The target is a BLUF protein (sensors of blue light using FAD) from Sphingomonas.

Target sequence: MLRRIIYISKSRMGPDPSGIAAIVSSSISRNAKTDVTGMLWADGHHFAQVLEGDPSAVEQTMGRIRTDLRHADIEVLFDRQVSSRQFGQWSMRRAADDEESARGSAFIIGFALNIPTAPAQRLYQIVLASDEQGK

Starting nanobody, numbered sequentially along the chain: QVQLQESGGGLVQAGGSLRLSCAASGRSGSFVGQGWYRQAPGKERELVATISLRDFTDYADSVRGRFTIARDNAKNTVYLQMNSLNPEDTAVYYCNALERSTKSGLLIAYWGQGTQVTVSS

Predicted structure:
Amino acid sequence: MLRRIIYISKSRMGPDPSGIAAIVSSSISRNAKTDVTGMLWADGHHFAQVLEGDPSAVEQTMGRIRTDLRHADIEVLFDRQVSSRQFGQWSMRRAADDEESARGSAFIIGFALNIPTAPAQRLYQIVLASDEQGK
Amino acid sequence: QVQLQESGGGLVQAGGSLRLSCAASGRSGSFVGQGWYRQAPGKERELVATISLRDFTDYADSVRGRFTIARDNAKNTVYLQMNSLNPEDTAVYYCNALERSTKSGLLIAYWGQGTQVTVSS
Repeated sequence: MLRRIIYISKSRMGPDPSGIAAIVSSSISRNAKTDVTGMLWADGHHFAQVLEGDPSAVEQTMGRIRTDLRHADIEVLFDRQVSSRQFGQWSMRRAADDEESARGSAFIIGFALNIPTAPAQRLYQIVLASDEQGK
Repeated sequence: QVQLQESGGGLVQAGGSLRLSCAASGRSGSFVGQGWYRQAPGKERELVATISLRDFTDYADSVRGRFTIARDNAKNTVYLQMNSLNPEDTAVYYCNALERSTKSGLLIAYWGQGTQVTVSS
């Protein structure tokens, strides 16, 4: 049985893209070793992340995330058992004016449509506000 | 009231191609995103492809490189071109649209009724 968690948080990092790239690189290596898959989205103001995997591996990953000083105000939007993975590998999406960031925002918005609650509205508002600033 | 209608499903041999269509009617606001989802028997509905207001697209890893989402604004229709199909793609496919209400500003999701795609080995 698999566990999926979706959360948002406030970034404590500045707008420097090199810091975000380092997070992505270390996360890919660490999550490959624990068979945790998902997606990290970041726009310099917020992080949003989806994690999937064995429940104990996901909990261990969340433990590291909760103590990470690069963000604060973690809000869990989804935490449930699921029967299958949506993601095969880690991926990074960052909101910016480039095409790759816009694709990440479209994917997060589309994925959140499977969450028909008030938390989904919060994710939509954060991602859509970021897209407006990236114009 | 927005209504979405899928079409184009059917039976196809592995390696084949199929094109799904999703026609929208009754729109009263702007769509901020549209997408295709699928649900196989006994599984949860999963995201397949999305297209944003600005026509940016993204795909689930399981279909990347094989499926293409496209929008024809003149026909108010979104398409899913599915190539190199395999039996694991067998599912009911649903289209979806996310509309920002002009009245409340809230985001409203609309779903089609689904179209069956069956890929035989």

All structures and binding effects here are computed predictions, not experimental results.

The first candidate carries F56Y in CDR2, and its predicted affinity is essentially unchanged. The binder's phenylalanine rests against target E99 and A102, and tyrosine keeps that seat while also reaching R103. The added hydroxyl brings no evident benefit, so the starting design remains the current lead.

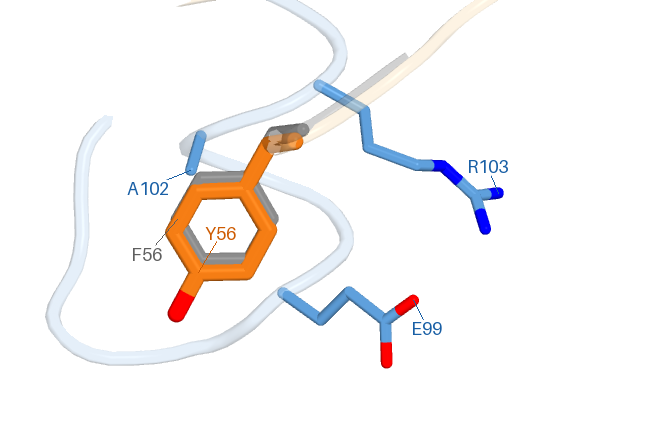
F56Y beside target E99, A102 and R103, with the old side chain gray, the new one orange and target residues blue. The close-ups each come from a single predicted structure, whose polar contacts are dashed; the text follows the consensus of the predictions, so the two can differ.

L107Y, in CDR3, ranks far worse. The binder's leucine lies against target Y124 and L128, with its backbone hydrogen-bonded to Q121. The tyrosine variant cannot be placed reliably on the target, so there are no new contacts to explain the drop.

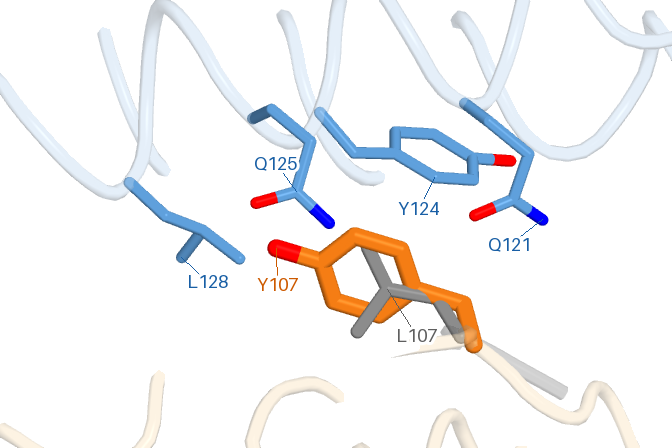
L107Y overlaid on the earlier pose, near target Q121, Y124, Q125 and L128.

T57S+L107Y is predicted to bind more tightly and becomes the current lead. In CDR2, serine keeps threonine's backbone hydrogen bond to target R103. The binder's Y107 preserves leucine's contacts and adds target Q125, while neighboring L106 now touches Q121. Framework Y37 loses touch with target N114. The broader ring plausibly covers more of the target's helix, but the contacts don't explain why it helps only alongside S57. T57S is never tested alone, so the credit belongs to the pair.

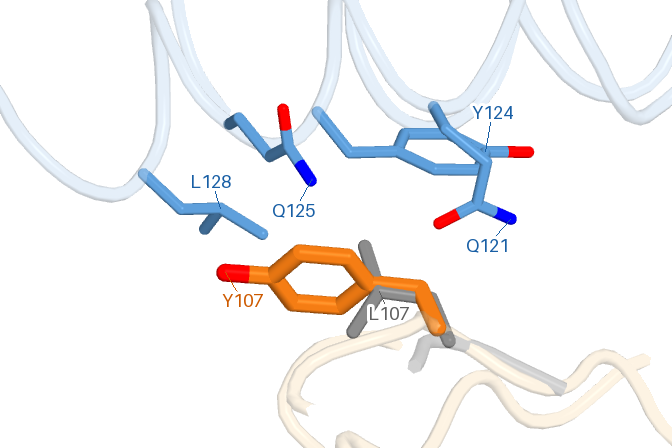
L107Y with target Q121, Y124, Q125 and L128.

With Y107H, the candidate is much less likely to bind, by the model. Tyrosine covers target Y124, Q125 and L128, whereas histidine yields no dependable binding geometry. A smaller, more polar ring may suit this partly hydrophobic surface poorly.

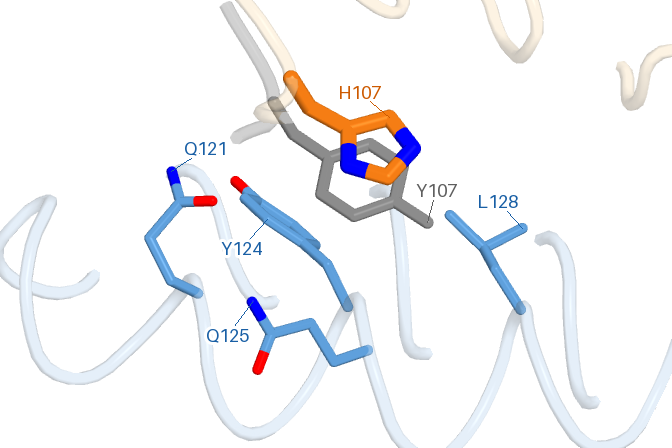
Y107H overlaid on the earlier pose, near target Q121, Y124, Q125 and L128.

F56R sharply lowers predicted affinity. In the current lead, phenylalanine lies over target E99, A102 and R103, and with arginine the model finds no convincing complex. Nearby acidic residues might seem to invite a positive charge, but R103 is there too. Since tyrosine was tolerated, the likelier preference is for a flat aromatic ring.

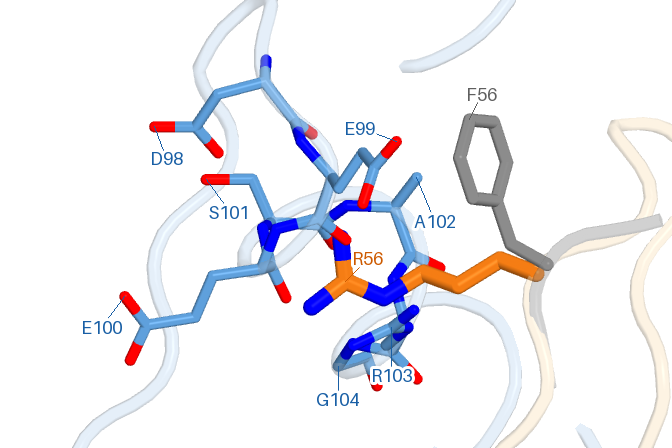
F56R overlaid on the earlier pose, beside target residues D98 through G104.

L98I+L106Q, both in CDR3, ranks far worse. The binder's L98 touches target Y124, and isoleucine extends that to L113 and L128. Glutamine, however, gives up L106's contact with target Q121 and only grazes Q125. The nanobody repositions, separating its Y37 from L113 and its E44 from V82, and Y107 loses its backbone bond to Q121. Extra local contact evidently doesn't make up for the disturbance, though this pair cannot show which swap causes it.

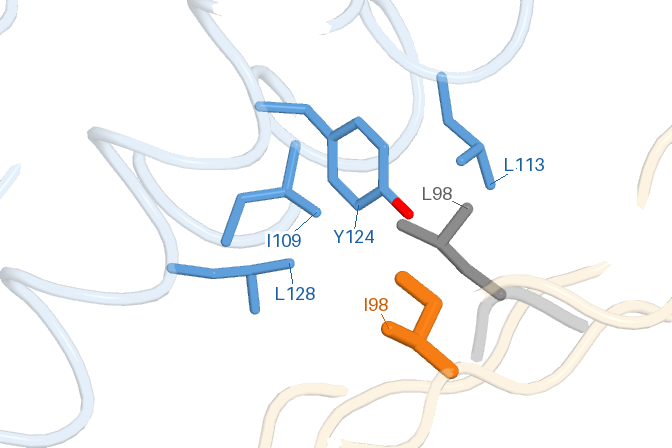
L98I among target I109, L113, Y124 and L128.

G33H, in CDR1, increases predicted affinity and gives a new current lead. Glycine makes no lasting contact, while histidine sets its ring against target I109 and L113, probably filling unused space over these hydrophobic side chains. The surroundings adjust too. Binder L98 picks up L113 as Y37 and N96 release it, Y37 regains N114, and L106 leaves Q121. In CDR3, R100 forms a salt bridge with target E132.

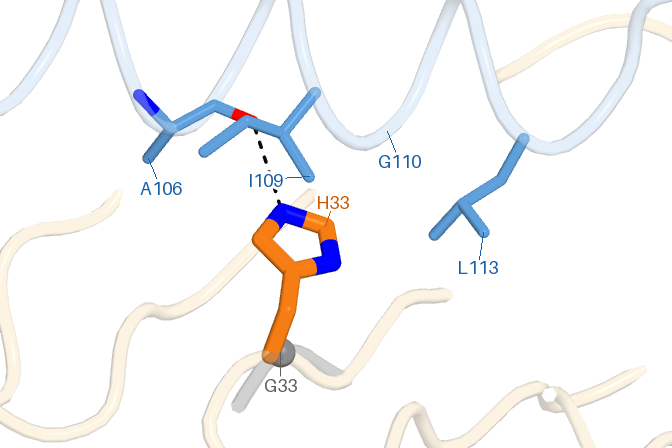
G33H with target A106, I109, G110 and L113.

S52Y+L98R is predicted to bind far more weakly. The binder's S52, in CDR2, only brushes target A106, whereas tyrosine reaches A106, I109, L128 and D131, hydrogen-bonding to the last. R98 retains leucine's contacts with target L113 and Y124 and adds a hydrogen bond to Q121, while binder F56 loses R103. These mostly richer contacts don't explain the result. Burying a charge among hydrophobic residues could be costly, as could crowding from the new ring.

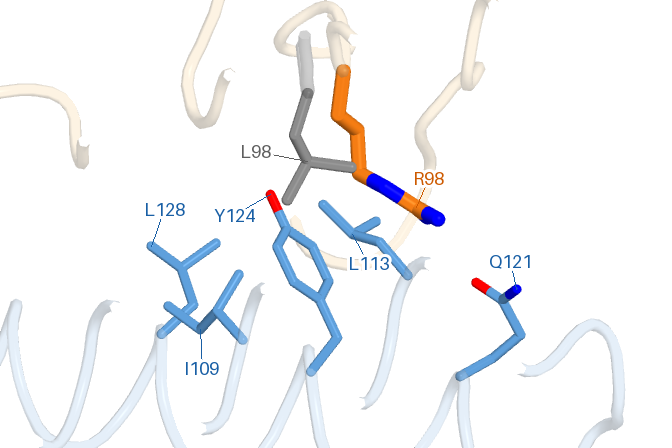
L98R with target I109, L113, Q121, Y124 and L128.

Predicted affinity also drops steeply for Y59R+L98E. In CDR2, position 59 trades a glancing contact with target F107 for one with R103. Glutamate at 98 leaves target L113 and sits against Y124 and L128, an unpromising environment for a carboxylate. The binder settles differently, with CDR3 gaining contact with target Q125 while H33 loses L113 and Y37 loses both N114 and its hydrogen bond to the G110 backbone. Either swap could contribute.

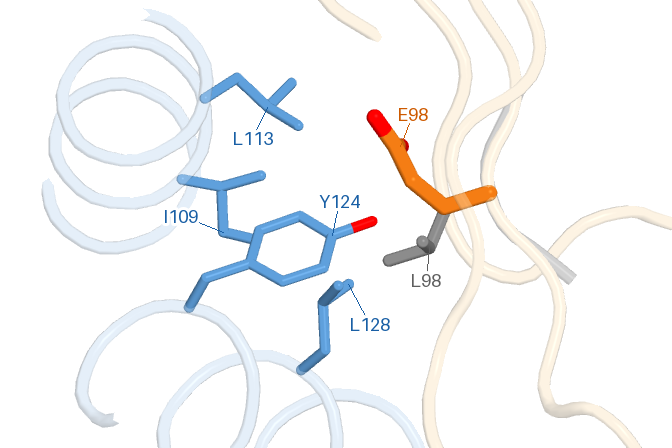
L98E near target I109, L113, Y124 and L128, with the old binder overlaid on the new pose.

K103V, in CDR3, ranks worse. Neither lysine nor valine makes sustained contact with the target. Elsewhere, binder D61 gains a hydrogen bond to the backbone of target Q89, and E44 loses V82. The contacts offer no clear cause, although a beta-branched residue might change the loop's preferred shape.

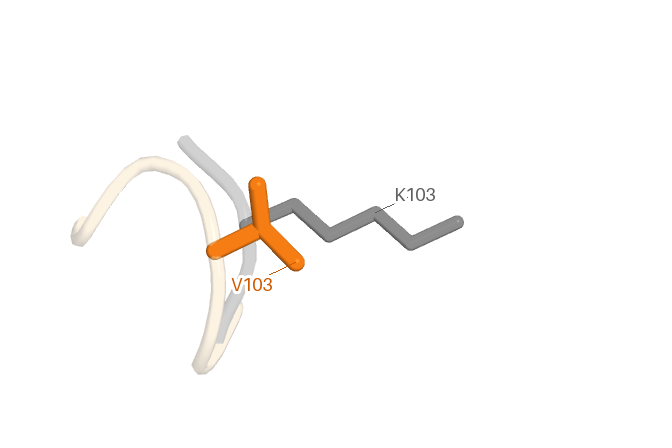
K103V on the binder, with no target residue near enough to draw.

For L98V, predicted affinity is lower. Leucine spans target L113 and Y124, but the shorter valine reaches only L113. Binder L106 and Y107 pick up target Q125, while H33 parts from L113, E44 from V82 and D61 loses its hydrogen bond to the G88 backbone. Hydrophobicity alone seems insufficient here without the right reach.

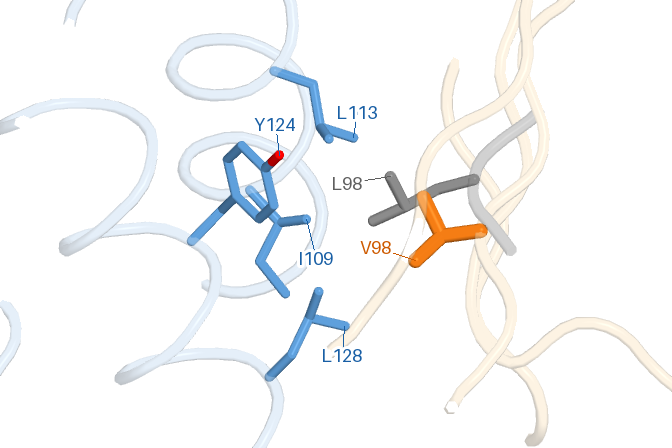
L98V among target I109, L113, Y124 and L128.

The Y107K candidate is far less likely to bind, by the model. In the current lead, the binder's Y107 rests on target L128 and hydrogen-bonds to E132. Lysine keeps L128, forms a salt bridge with E132 and adds Q125. Across the interface, though, framework L47 loses target F107 and its backbone bond to Q86. An exposed salt bridge often earns little because water competes for both charges, and it may be a poor exchange for the ring.

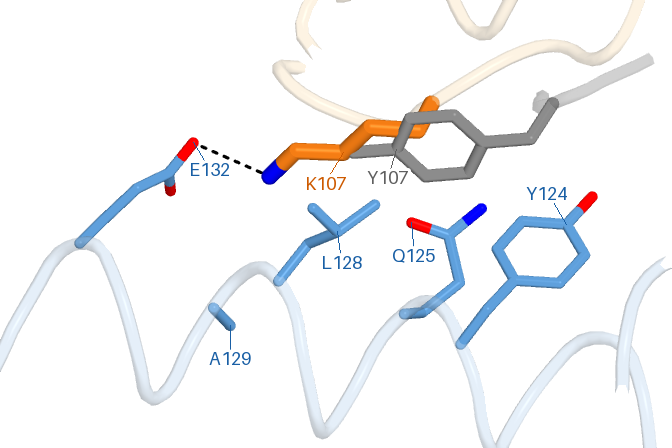
Y107K with target Y124, Q125, L128, A129 and E132.

D58V, in CDR2, decreases predicted affinity. Aspartate forms a salt bridge with target R93 and lies against R103 and F107. Valine touches R103 and A106 but cannot pair with a charge. The nanobody shifts, bringing its R54 against target D97 and its F56 against D98, while H33 loses L113 and Y37 loses its bond to G110. This suggests that the salt bridge helps hold the binder in register.

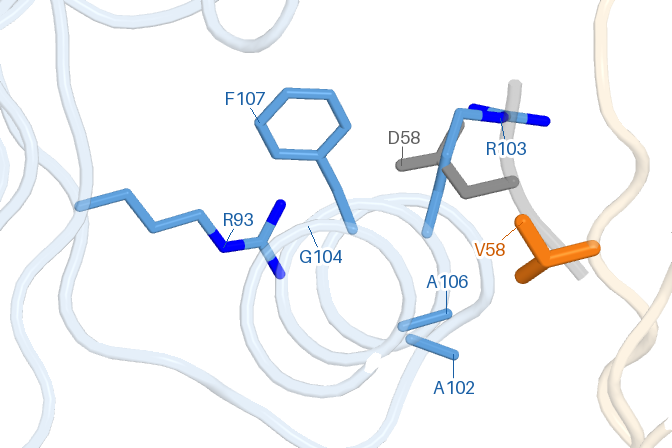
D58V with target R93, A102, R103, G104, A106 and F107.

L98I on its own ranks far worse. Isoleucine keeps target L113 but exchanges Y124 for L128. Binder Y107 gains contact with Q125 and E132, and H33 again comes away from L113. The two isomers are equally large and similarly hydrophobic, so shape is the likely issue: branching next to the backbone, as in valine, seems to fit less well beside H33.

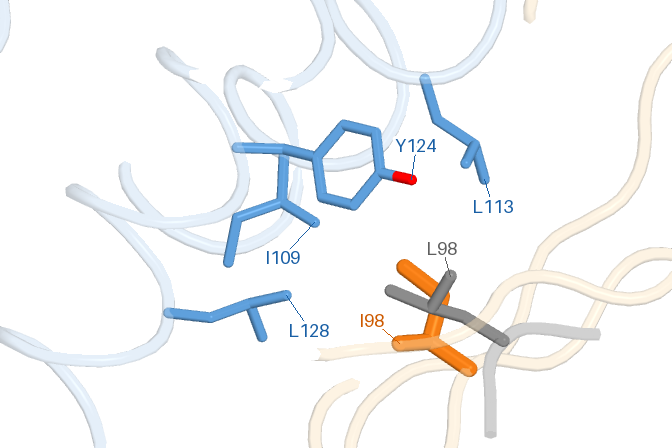
L98I alone, with target I109, L113, Y124 and L128.

T50S+L98Q is predicted to bind much more weakly. The binder's T50, in CDR2, sits against target A106 and F107, while serine, lacking the methyl group, merely skims A106. Glutamine at 98 holds Y124 but lets go of L113. Despite new contacts with target Q125 and E132, binder H33 loses L113 and L47 loses its backbone bond to Q86. Both swaps remove nonpolar surface, a plausible cause, but their shares can't be separated.

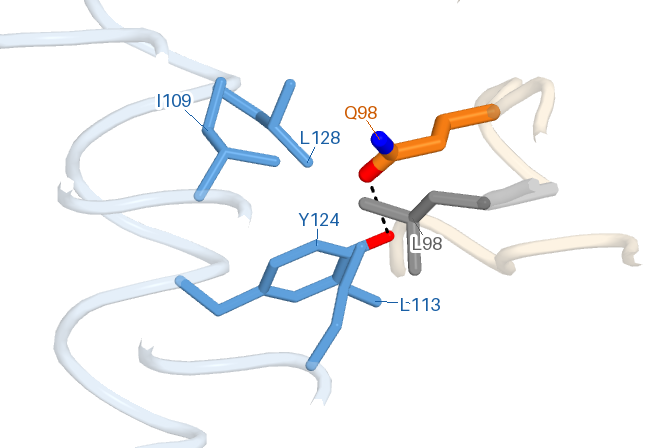
L98Q among target I109, L113, Y124 and L128.

Predicted affinity is lower with D58G. Glycine gives up the salt bridge to target R93 and the contacts with R103 and F107. Binder D61 finds hydrogen bonds to target S84 and Q86, but L47 loses F111 and its own bond to Q86. Together with the valine result, this points to the value of the carboxylate.

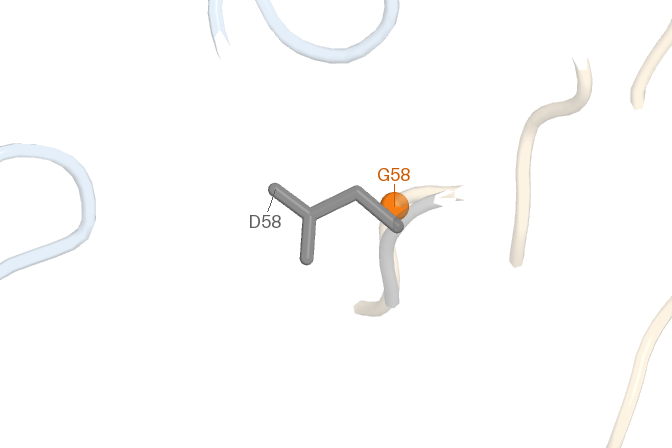
D58G with the old binder overlaid on the new pose and no target residue near enough to draw.

S57V ranks worse. In the current lead, the binder's serine hydrogen-bonds to target R103 through both backbone and side chain. Valine has no hydroxyl, loses the backbone bond as well and hardly meets R103. A small polar residue appears to suit this spot, and binder Y107's added contact with target Q125 doesn't compensate.

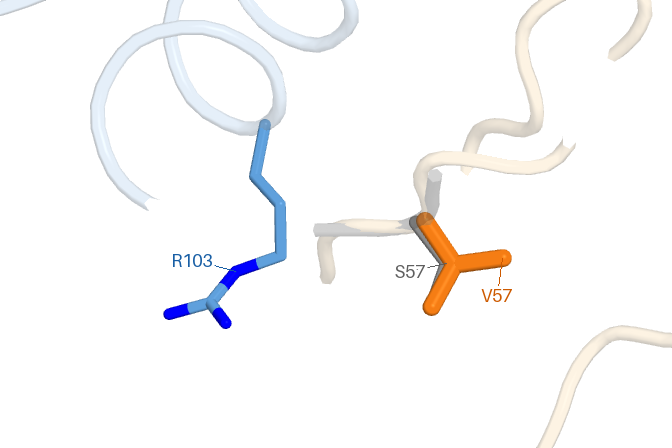
S57V beside target R103.

With Y59H+Y107R, predicted affinity decreases greatly. Histidine loses Y59's faint contact with target F107. Arginine at 107 stays on target L128 and turns the hydrogen bond to E132 into a salt bridge, while binder S57 loses its backbone bond to R103. The result echoes Y107K, though Y59H may share responsibility.

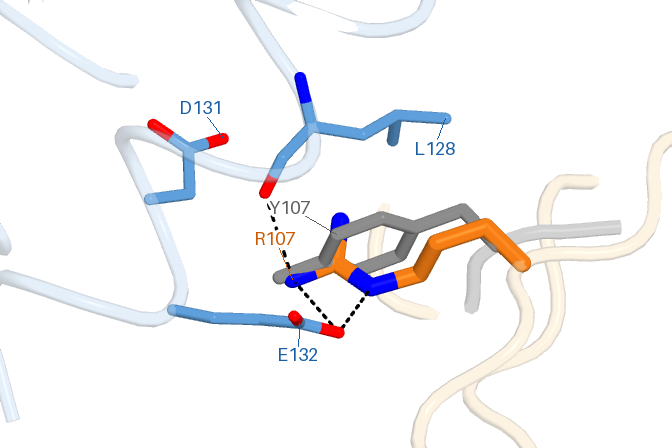
Y107R near target L128, D131 and E132, with the old binder overlaid on the new pose.

The best design overall is G33H+T57S+L107Y, which has a confidently modelled interface and ranks far better than the start.

Final sequence: QVQLQESGGGLVQAGGSLRLSCAASGRSGSFVHQGWYRQAPGKERELVATISLRDFSDYADSVRGRFTIARDNAKNTVYLQMNSLNPEDTAVYYCNALERSTKSGLYIAYWGQGTQVTVSS

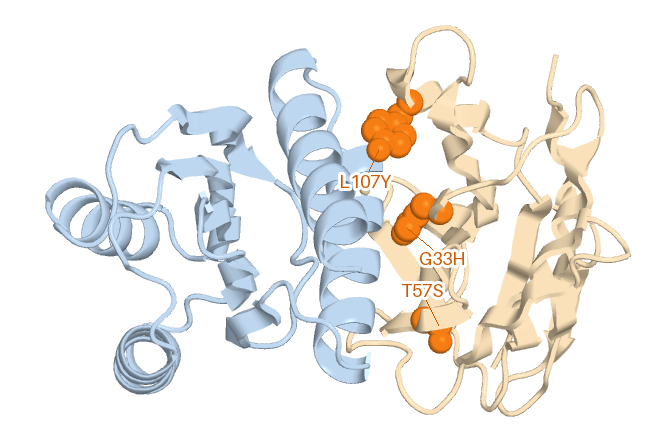
The final complex, with the target pale blue, the binder pale orange and the side chains of G33H, T57S and L107Y as orange spheres.

The predictions favor a binder that closely covers the target's hydrophobic patch at I109, L113, Y124 and L128. On the nanobody, that means histidine over glycine at 33, leucine at 98, and tyrosine at 107 when accompanied by S57. Around target R93 and R103, they favor aspartate at 58 for the salt bridge, serine at 57 for hydrogen bonding, and phenylalanine or tyrosine at 56. Framework Y37 and L47, never swapped, support the modelled interface around target F107, G110 and F111, and R100 pairs with target E132.

They disfavor valine or isoleucine at binder position 98, where polar and charged residues also fare poorly, though only tested in pairs. Other swaps to avoid are histidine or a positive charge at 107, arginine at 56, removal of the carboxylate at 58, and valine at 57 or 103. A new contact counts for little in these predictions unless the rest of the interface stays seated, and even then the side chain's shape and polarity must suit its surroundings.